Antibody Fv substitutions against a ribonuclease inhibitor-like protein

Target, a ribonuclease inhibitor-like protein from Megalobrama amblycephala: MSFNDLQDSGVKLLSDGLKSPNCQLEKLRLCGCKVTDIGCGYLASALRSNPSHLRELDLRGNNLGESGVKMLSDLLNDPNCTLNKFMYVEQ

Starting antibody, with VH and VL each numbered sequentially: VH: QVQLRESGPGLVKPSQTLSLTCTVSGDSITRNSHEWNWIRQRPGRGLEWIGYIDRHGDTDYNPSLRSRIAISLETAKNQLSLRLSSVSAADTAIYYCARETLGLRPRYSFWIFDFWGQGTLVTVSS VL: DIQMTQSPSSLSASVGDRVTITCRASHNLGLLLNWYQQKPGKAPKLLIYAASHLQSGVPSRFSGSGSRTDFTLTISSLQPEDFAAYYCQQYWDYPYTFGQGTRLEIK

Predicted starting complex, target first:
């Protein structure tokens, strides 16, 4: 399978699905998907809208930027959010 | 300041259930995003990760032990527990609880076991 | 499971020696490797995180290097308190796994 460049626009579509109250996804892996701080914003908004299921978010191999990292790491401090593991390594 | 202490029986008979408790002081098991882990050290075998529980009660276990493990929280006592069923001599080990902490840097995240209990020896023998 | 192989399994050295311990992973870890020290009868103690960063309170004679699959712990001038077991640990994926350990003994 070739590497899938989901990018920020693809992350927006995925995030619309994650907002659904029926979405019970616990682990999401988006390694090397060309996600930037824009995509992080979509994910953060989705996880605030549906905070009760996702435990792990793996974004290794993306260039999130300090803003992207901050938007998602702030969820770790939200007591209503189940996100507990946020993984990233740039470059 | 943060301290973890394991407690439980030091001797367990084969086929029974091993039950251990880890008491945490100087930190809350439910207020922060730490993960609370069990790790064991069998004679001559080095360190083996058993599993964790997070502040929400969600768990993940080593697949090699998954069918026999239950980790739980007792929030009123600021404790976590380990139950390991159907034990044999191969389960003889020093059992540690450990706090797992996320660190964030601009370009990477990292995970460490920054506080450990003193360990408790459990011997499985008839 | 990601296999972690340490070398050597044991090592004899004198106070003041420079010591190098290696750790090889069966999977590319990037930088997601920690080093622990364990003295007899004690719990492991974190020395190095993210392959090369010293934990607070760890003496500067300890250093870590490497990336991907090959990692090294170096002690630049051994002290009497450094005779212990040393373990690498990967945190790329579950289950977390440790190297088999390196026992550093006084010569």
């Amino acid at each position: 399978m070739s590497f899938n460049d989901l990018q920020d626009s693809g992350v927006k579509l995925l995030s619309d699905g994650l907002k659904s109250p029926n979405c019970q996804l616990e682990k999401l892996r988006l390694c090397g998907c060309k996600v930037t701080d824009i995509g992080c914003g979509y994910l953060a908004s989705a996880l605030r809208s549906n905070p009760s299921h996702l435990r792990e978010l793996d974004l290794r191999g993306n260039n999130l930027g300090e803003s992207g990292v901050k938007m998602l790491s702030d969820l770790l401090n939200d007591p209503n959010c189940t996100l507990n593991k946020f993984m990233y390594v740039e470059q | 300041q943060v301290q973890l202490r394991e407690s439980g029986p030091g001797l367990v008979k084969p086929s029974q259930t091993l039950s251990l408790t880890c008491t945490v002081s100087g930190d809350s098991i439910t207020r922060n995003s730490h993960e609370w882990n069990w790790i064991r050290q069998r004679p001559g075998r080095g360190l083996e990760w058993i599993g964790y529980i997070d502040r929400h009660g969600d768990t993940d276990y080593n697949p090699s032990l998954r069918s026999r493990i239950a980790i739980s929280l007792e929030t009123a006592k600021n404790q976590l527990s380990l139950r390991l069923s159907s034990v044999s001599a191969a389960d003889t080990a020093i059992y540690y609880c450990a706090r797992e902490t996320l660190g964030l840097r601009p370009r990477y995240s990292f995970w460490i076991f920054d506080f450990w209990g003193q360990g408790t020896l459990v011997t499985v023998s008839s | 499971d990601i296999q972690m192989t340490q070398s050597p399994s044991s090592l004899s050295a004198s106070v003041g020696d420079r010591v190098t311990i290696t750790c090889r992973a069966s999977h590319n870890l990037g930088l997601l490797l920690n080093w622990y020290q364990q003295k007899p009868g004690k719990a492991p103690k974190l020395l190095i995180y993210a392959a090369s960063h010293l934990q607070s309170g760890v003496p500067s004679r300890f250093s870590g290097s490497g990336s991907r699959t090959d990692f090294t712990l170096t002690i630049s001038s051994l002290q009497p308190e450094d005779f212990a077991a040393y373990y690498c640990q990967q945190y790329w994926d579950y289950p977390y796994t440790f190297g088999q350990g390196t026992r550093l003994e006084i010569k």

All structures and outcomes here are computed rather than measured, and real binding may differ.

1. VH R107, in CDR-H3, lies against target E90, and their backbones share a hydrogen bond. Is VH R107S expected to strengthen the antibody's hold? Prediction: No, binding gets weaker, and the starting antibody remains the working design. The mutant cannot be placed reliably on the target, so its contacts offer no explanation.

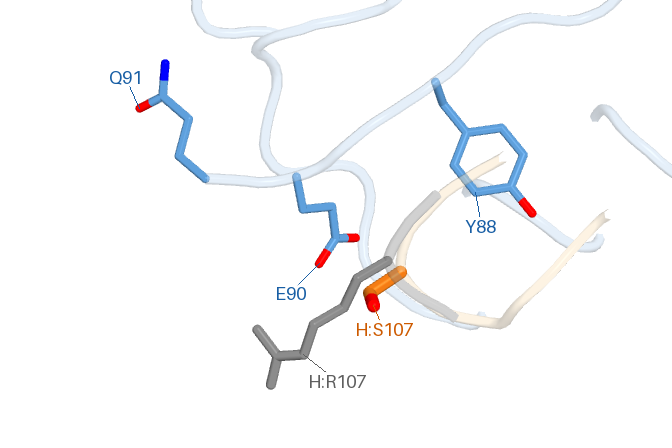
VH R107S beside target Y88, E90 and Q91, with the old side chain gray, the new one orange and target residues blue. These views use one predicted model apiece and draw its polar contacts as dashes; the discussion ignores those that don't recur across predictions.

2. VH H34, in CDR-H1, grazes target N84, while VH L104, in CDR-H3, rests on target Y88. If VH H34R/L104I were made, would modelled binding suffer? Prediction: No, it would improve, and this becomes the working design. The arginine stays marginal, but the isoleucine shifts to target S73. VL L32 reaches target V89, while other CDR-H3 contacts with target Y88 are lost. Loop repacking may explain the gain, though neither substitution is tested alone.

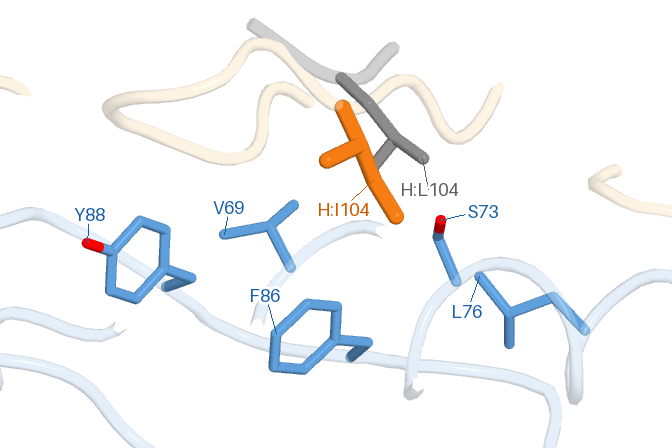
VH L104I among target V69, S73, L76, F86 and Y88.

3. VH Y108, in CDR-H3, leans on target V89. Is predicted binding worse or better with VH Y108M? Prediction: Worse, so tyrosine stays. Methionine meets the same valine, but a flexible chain may cover it less well than a rigid ring.

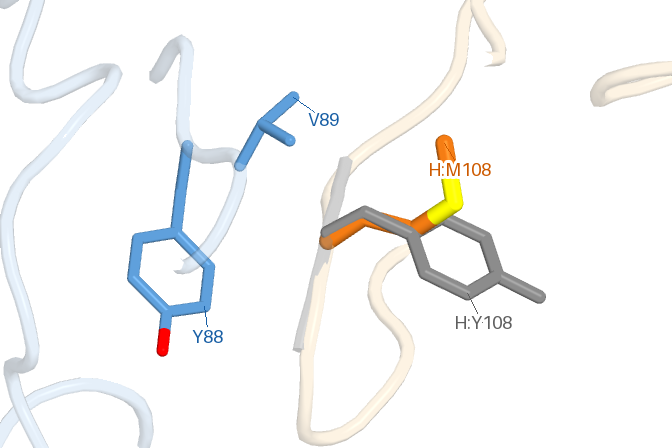
VH Y108M near target Y88 and V89.

4. VH R107 now adds a salt bridge to its contacts with target E90. Does the VH R107S mutant retain less computed affinity than the working design? Prediction: Yes, it retains less and is dropped. Serine keeps the backbone bond and packing, and loop contacts with target Y88 return. Losing the salt bridge, along with the contact between VL L32 and target V89, probably outweighs that.

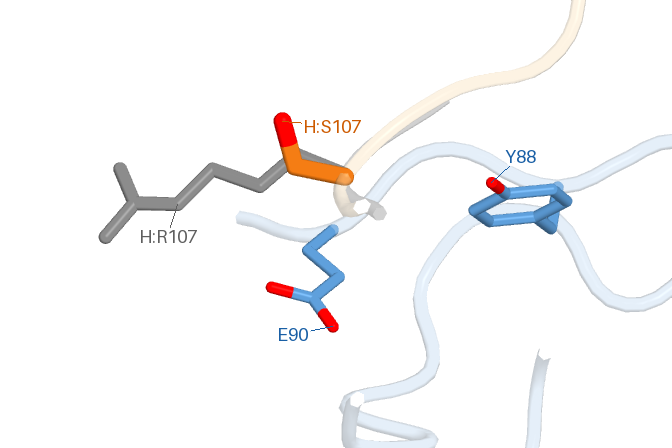
VH R107S beside target Y88 and E90.

5. VH Y108 still sits against target V89. Is VH Y108L predicted to improve on the working design? Prediction: No, it is a step backward. Leucine, like methionine, preserves the contact, which suggests that hydrophobicity alone cannot replace tyrosine's ring or hydroxyl.

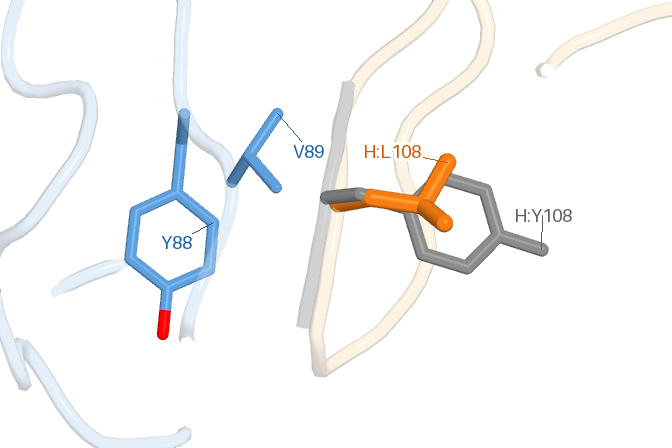
VH Y108L near target Y88 and V89.

6. VH S33, in CDR-H1, has no lasting contact with the target. Does VH S33Q strengthen the modelled hold? Prediction: No, binding stays roughly where it was, and serine is kept. Glutamine reaches target L76 and hydrogen-bonds to target N77, while VH R55 bonds to target N84. However, VH E35 approaches target E56, and repulsion between these acids may cancel the gains.

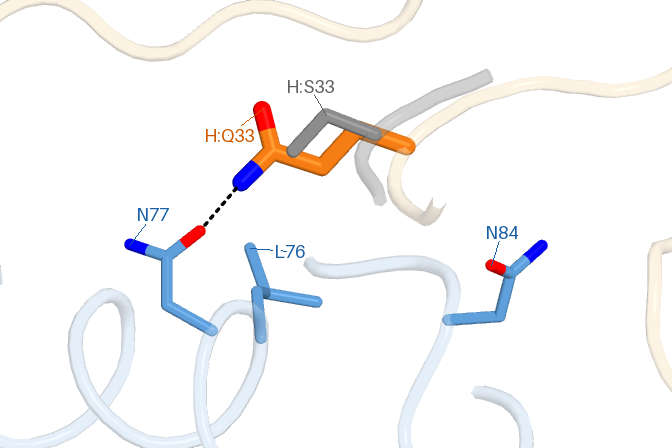
VH S33Q with target L76, N77 and N84.

7. VH P106, in CDR-H3, only brushes target E66, V69 and Y88. Would predicted binding suffer with VH P106V? Prediction: No, it would improve, and valine joins the working design. It packs against target E66, and VH I104 moves from target S73 to Y88. Removing proline's backbone constraint may let the loop settle better, despite the loss of salt bridges from VH D60 to target K27 and from VH E100 to target K85.

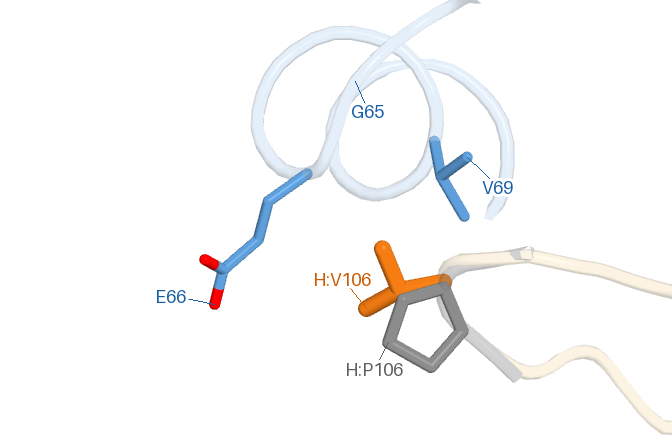
VH P106V beside target G65, E66 and V69.

8. VH R105, in CDR-H3, skims target V69 and Y88. Is computed binding worse or better with VH R105S? Prediction: Neither; it is about the same, and arginine stays. Serine is just as peripheral, so this side chain probably contributes little.

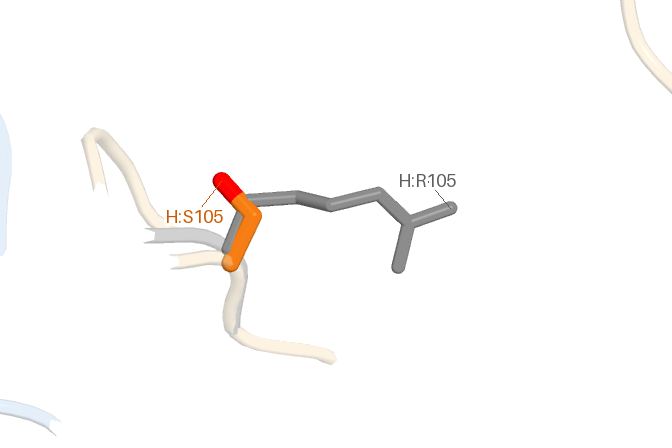
VH R105S, with no target residue near enough to draw.

9. VH E35, in CDR-H1, lies against target K85 and forms a salt bridge with it. Does VH E35H leave less predicted affinity than the working design has? Prediction: Yes, far less, so glutamate stays. Histidine bonds to the backbone of target N84, while VH N32 and D54 gain contacts with target N77 and N84, respectively. These apparently cannot replace the charge pair.

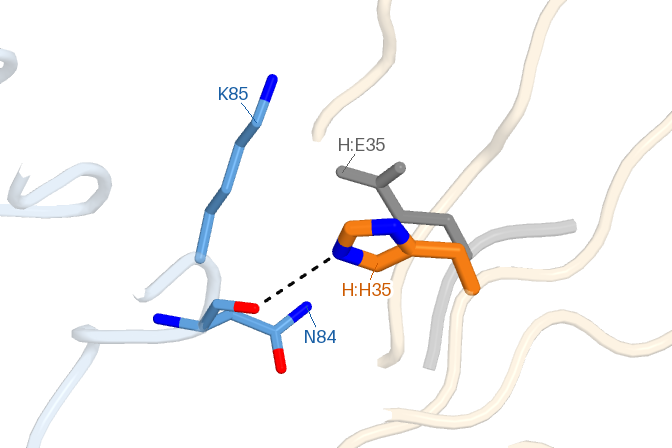
VH E35H beside target N84 and K85.

10. VH S109, in CDR-H3, hydrogen-bonds to the backbone of target F86 and Y88, and VL Y94, in CDR-L3, touches and bonds to target K85. Is VH S109P/VL Y94L expected to be an improvement? Prediction: No, it is a large step backward. No dependable complex emerges. Proline lacks serine's hydroxyl and backbone NH, and leucine lacks tyrosine's hydroxyl, so either could break important bonds.

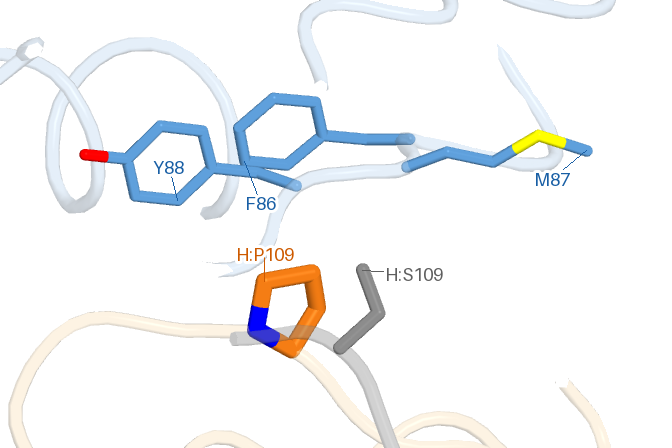
VH S109P alongside target F86, M87 and Y88.

11. VH D54, in CDR-H2, hardly reaches target N84, while VH I104 nestles against target F86 and Y88. Does VH D54T/I104Q strengthen the computed hold? Prediction: No, binding gets far weaker, and neither is kept. Threonine meets target N84, and glutamine bonds to target S73, keeping contact with target Y88 but not F86. VH S109 loses its bond to target F86, and VH E35 nears the like-charged target E56. A polar amide may suit this aromatic patch poorly, although the two substitutions' effects cannot be separated.

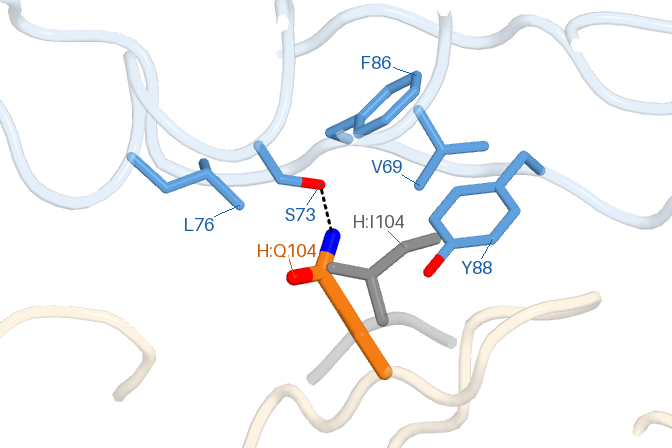
VH I104Q among target V69, S73, L76, F86 and Y88.

12. VH R107 and S109 pair backbone to backbone with target E90 and Y88, respectively. If VH R107Y/S109G were made, would modelled binding suffer? Prediction: Yes, severely, and the working design stands. The mutant's placement is too uncertain to interpret. Glycine removes a bonding hydroxyl and may loosen the loop, while tyrosine removes a positive charge beside target E90; either could matter.

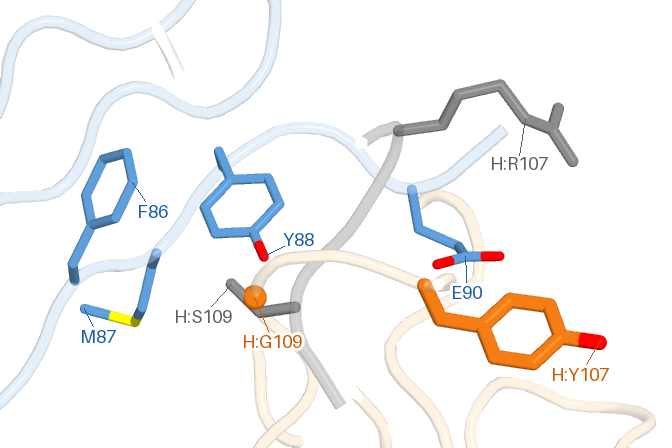
VH R107Y/S109G along target F86, M87, Y88 and E90.

13. VH Y108 covers target V89, while VL W92, in CDR-L3, lies against target R60 and bonds to it through its own backbone. Is expected binding worse or better with VH Y108M/VL W92D? Prediction: Far worse, so both are discarded. No trustworthy arrangement is found. Methionine alone costs less in mutant 3, hinting that losing tryptophan's broad surface adds harm, even though aspartate could in principle pair with arginine.

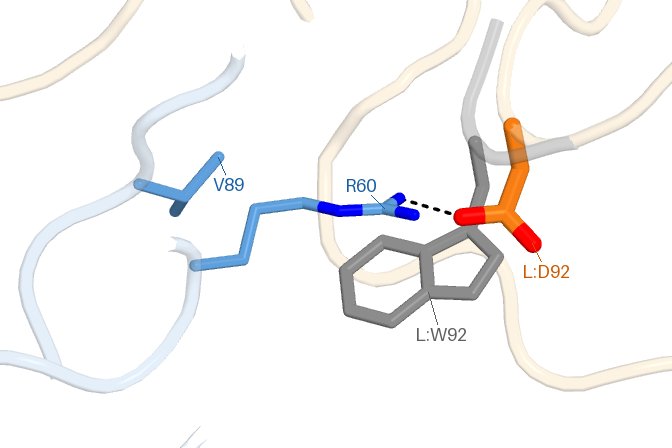
VL W92D near target R60 and V89.

14. VH I104 still contacts target F86 and Y88. Does the VH I104G mutant retain less modelled affinity than the working design? Prediction: Yes, far less, so isoleucine stays. Glycine makes no stable contact, and VH V106, S109 and W111 lose contacts with target E66, Y88 and M87, respectively. Hydrophobic bulk here probably anchors the whole loop.

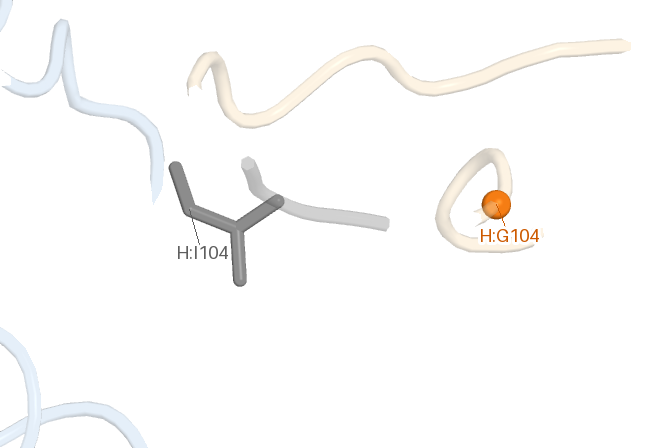
VH I104G, with the old antibody overlaid on the new pose and no target residue near enough to draw.

15. VL G30, in CDR-L1, makes no consistent contact with the target. Is VL G30S predicted to improve on the working design? Prediction: Yes, it is an improvement and is carried forward. Serine touches target V89, plausibly filling space beside VH Y108 and VL L32.

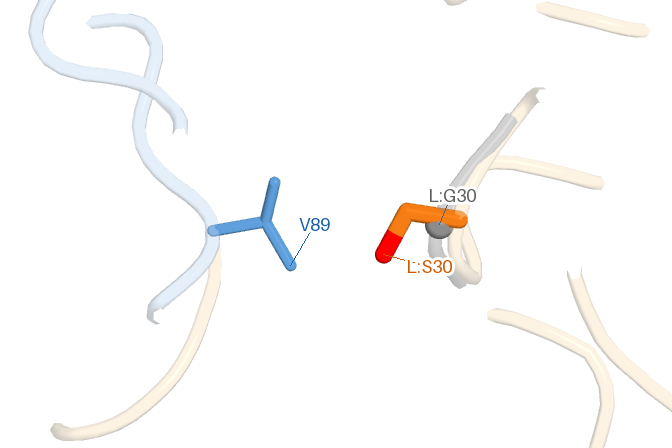
VL G30S beside target V89.

16. VH H56, in CDR-H2, rests on target T82, and VH W111, in CDR-H3, on target K85 and M87. Does VH H56F/W111Y strengthen the predicted hold? Prediction: Yes, it strengthens binding, and both are kept. Phenylalanine spreads across target R55, T82 and N84. Tyrosine keeps target K85 and trades the target M87 contact for a hydrogen bond to the backbone of target F86. Among other shifts, VH S33 bonds to target N84 and VH L102 meets target L76. Broader packing and new bonds may both help, but neither substitution can be credited alone.

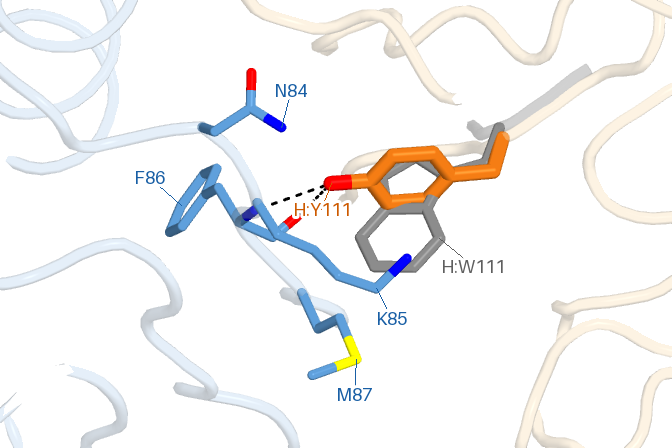
VH W111Y beside target N84, K85, F86 and M87.

The best design overall carries VH H34R/H56F/L104I/P106V/W111Y and VL G30S. Its interface is modelled with confidence, and it is predicted to bind far better than the starting antibody.

Final sequence: VH: QVQLRESGPGLVKPSQTLSLTCTVSGDSITRNSREWNWIRQRPGRGLEWIGYIDRFGDTDYNPSLRSRIAISLETAKNQLSLRLSSVSAADTAIYYCARETLGIRVRYSFYIFDFWGQGTLVTVSS VL: DIQMTQSPSSLSASVGDRVTITCRASHNLSLLLNWYQQKPGKAPKLLIYAASHLQSGVPSRFSGSGSRTDFTLTISSLQPEDFAAYYCQQYWDYPYTFGQGTRLEIK

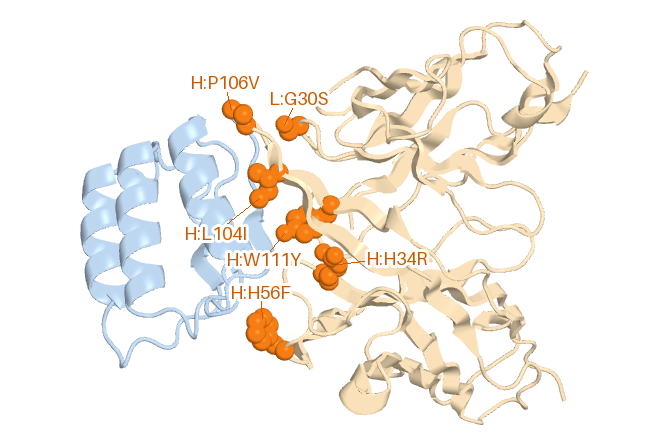
The final complex, with the target pale blue, the antibody pale orange and side chains that differ from the start as orange spheres.

Against this target, the predictions favor a CDR-H3 that runs along the strand and loop from target K85 to E90. They favor a hydrophobic anchor such as isoleucine at VH 104 against target F86, valine over proline at VH 106 by target E66, arginine at VH 107 beside target E90, and tyrosine at VH 108 on target V89. Beyond that loop, they favor glutamate at VH 35 to pair with target K85, and serine over glycine at VL 30.

Support for other positions comes only from paired substitutions. It points to hydrogen-bonding side chains at VH S109, VH Y111 and VL Y94, and to aromatic surfaces at VH F56 and VL W92, which meet target R55 and R60.

The predictions argue against stripping the side chain from VH 104 and probably against making it polar. They also disfavor methionine or leucine at VH 108, losing the acid at VH 35, and disturbing the bonds to the target's backbone. Extra contacts alone do not ensure better predicted binding, especially when they bring like charges together or displace a central interaction.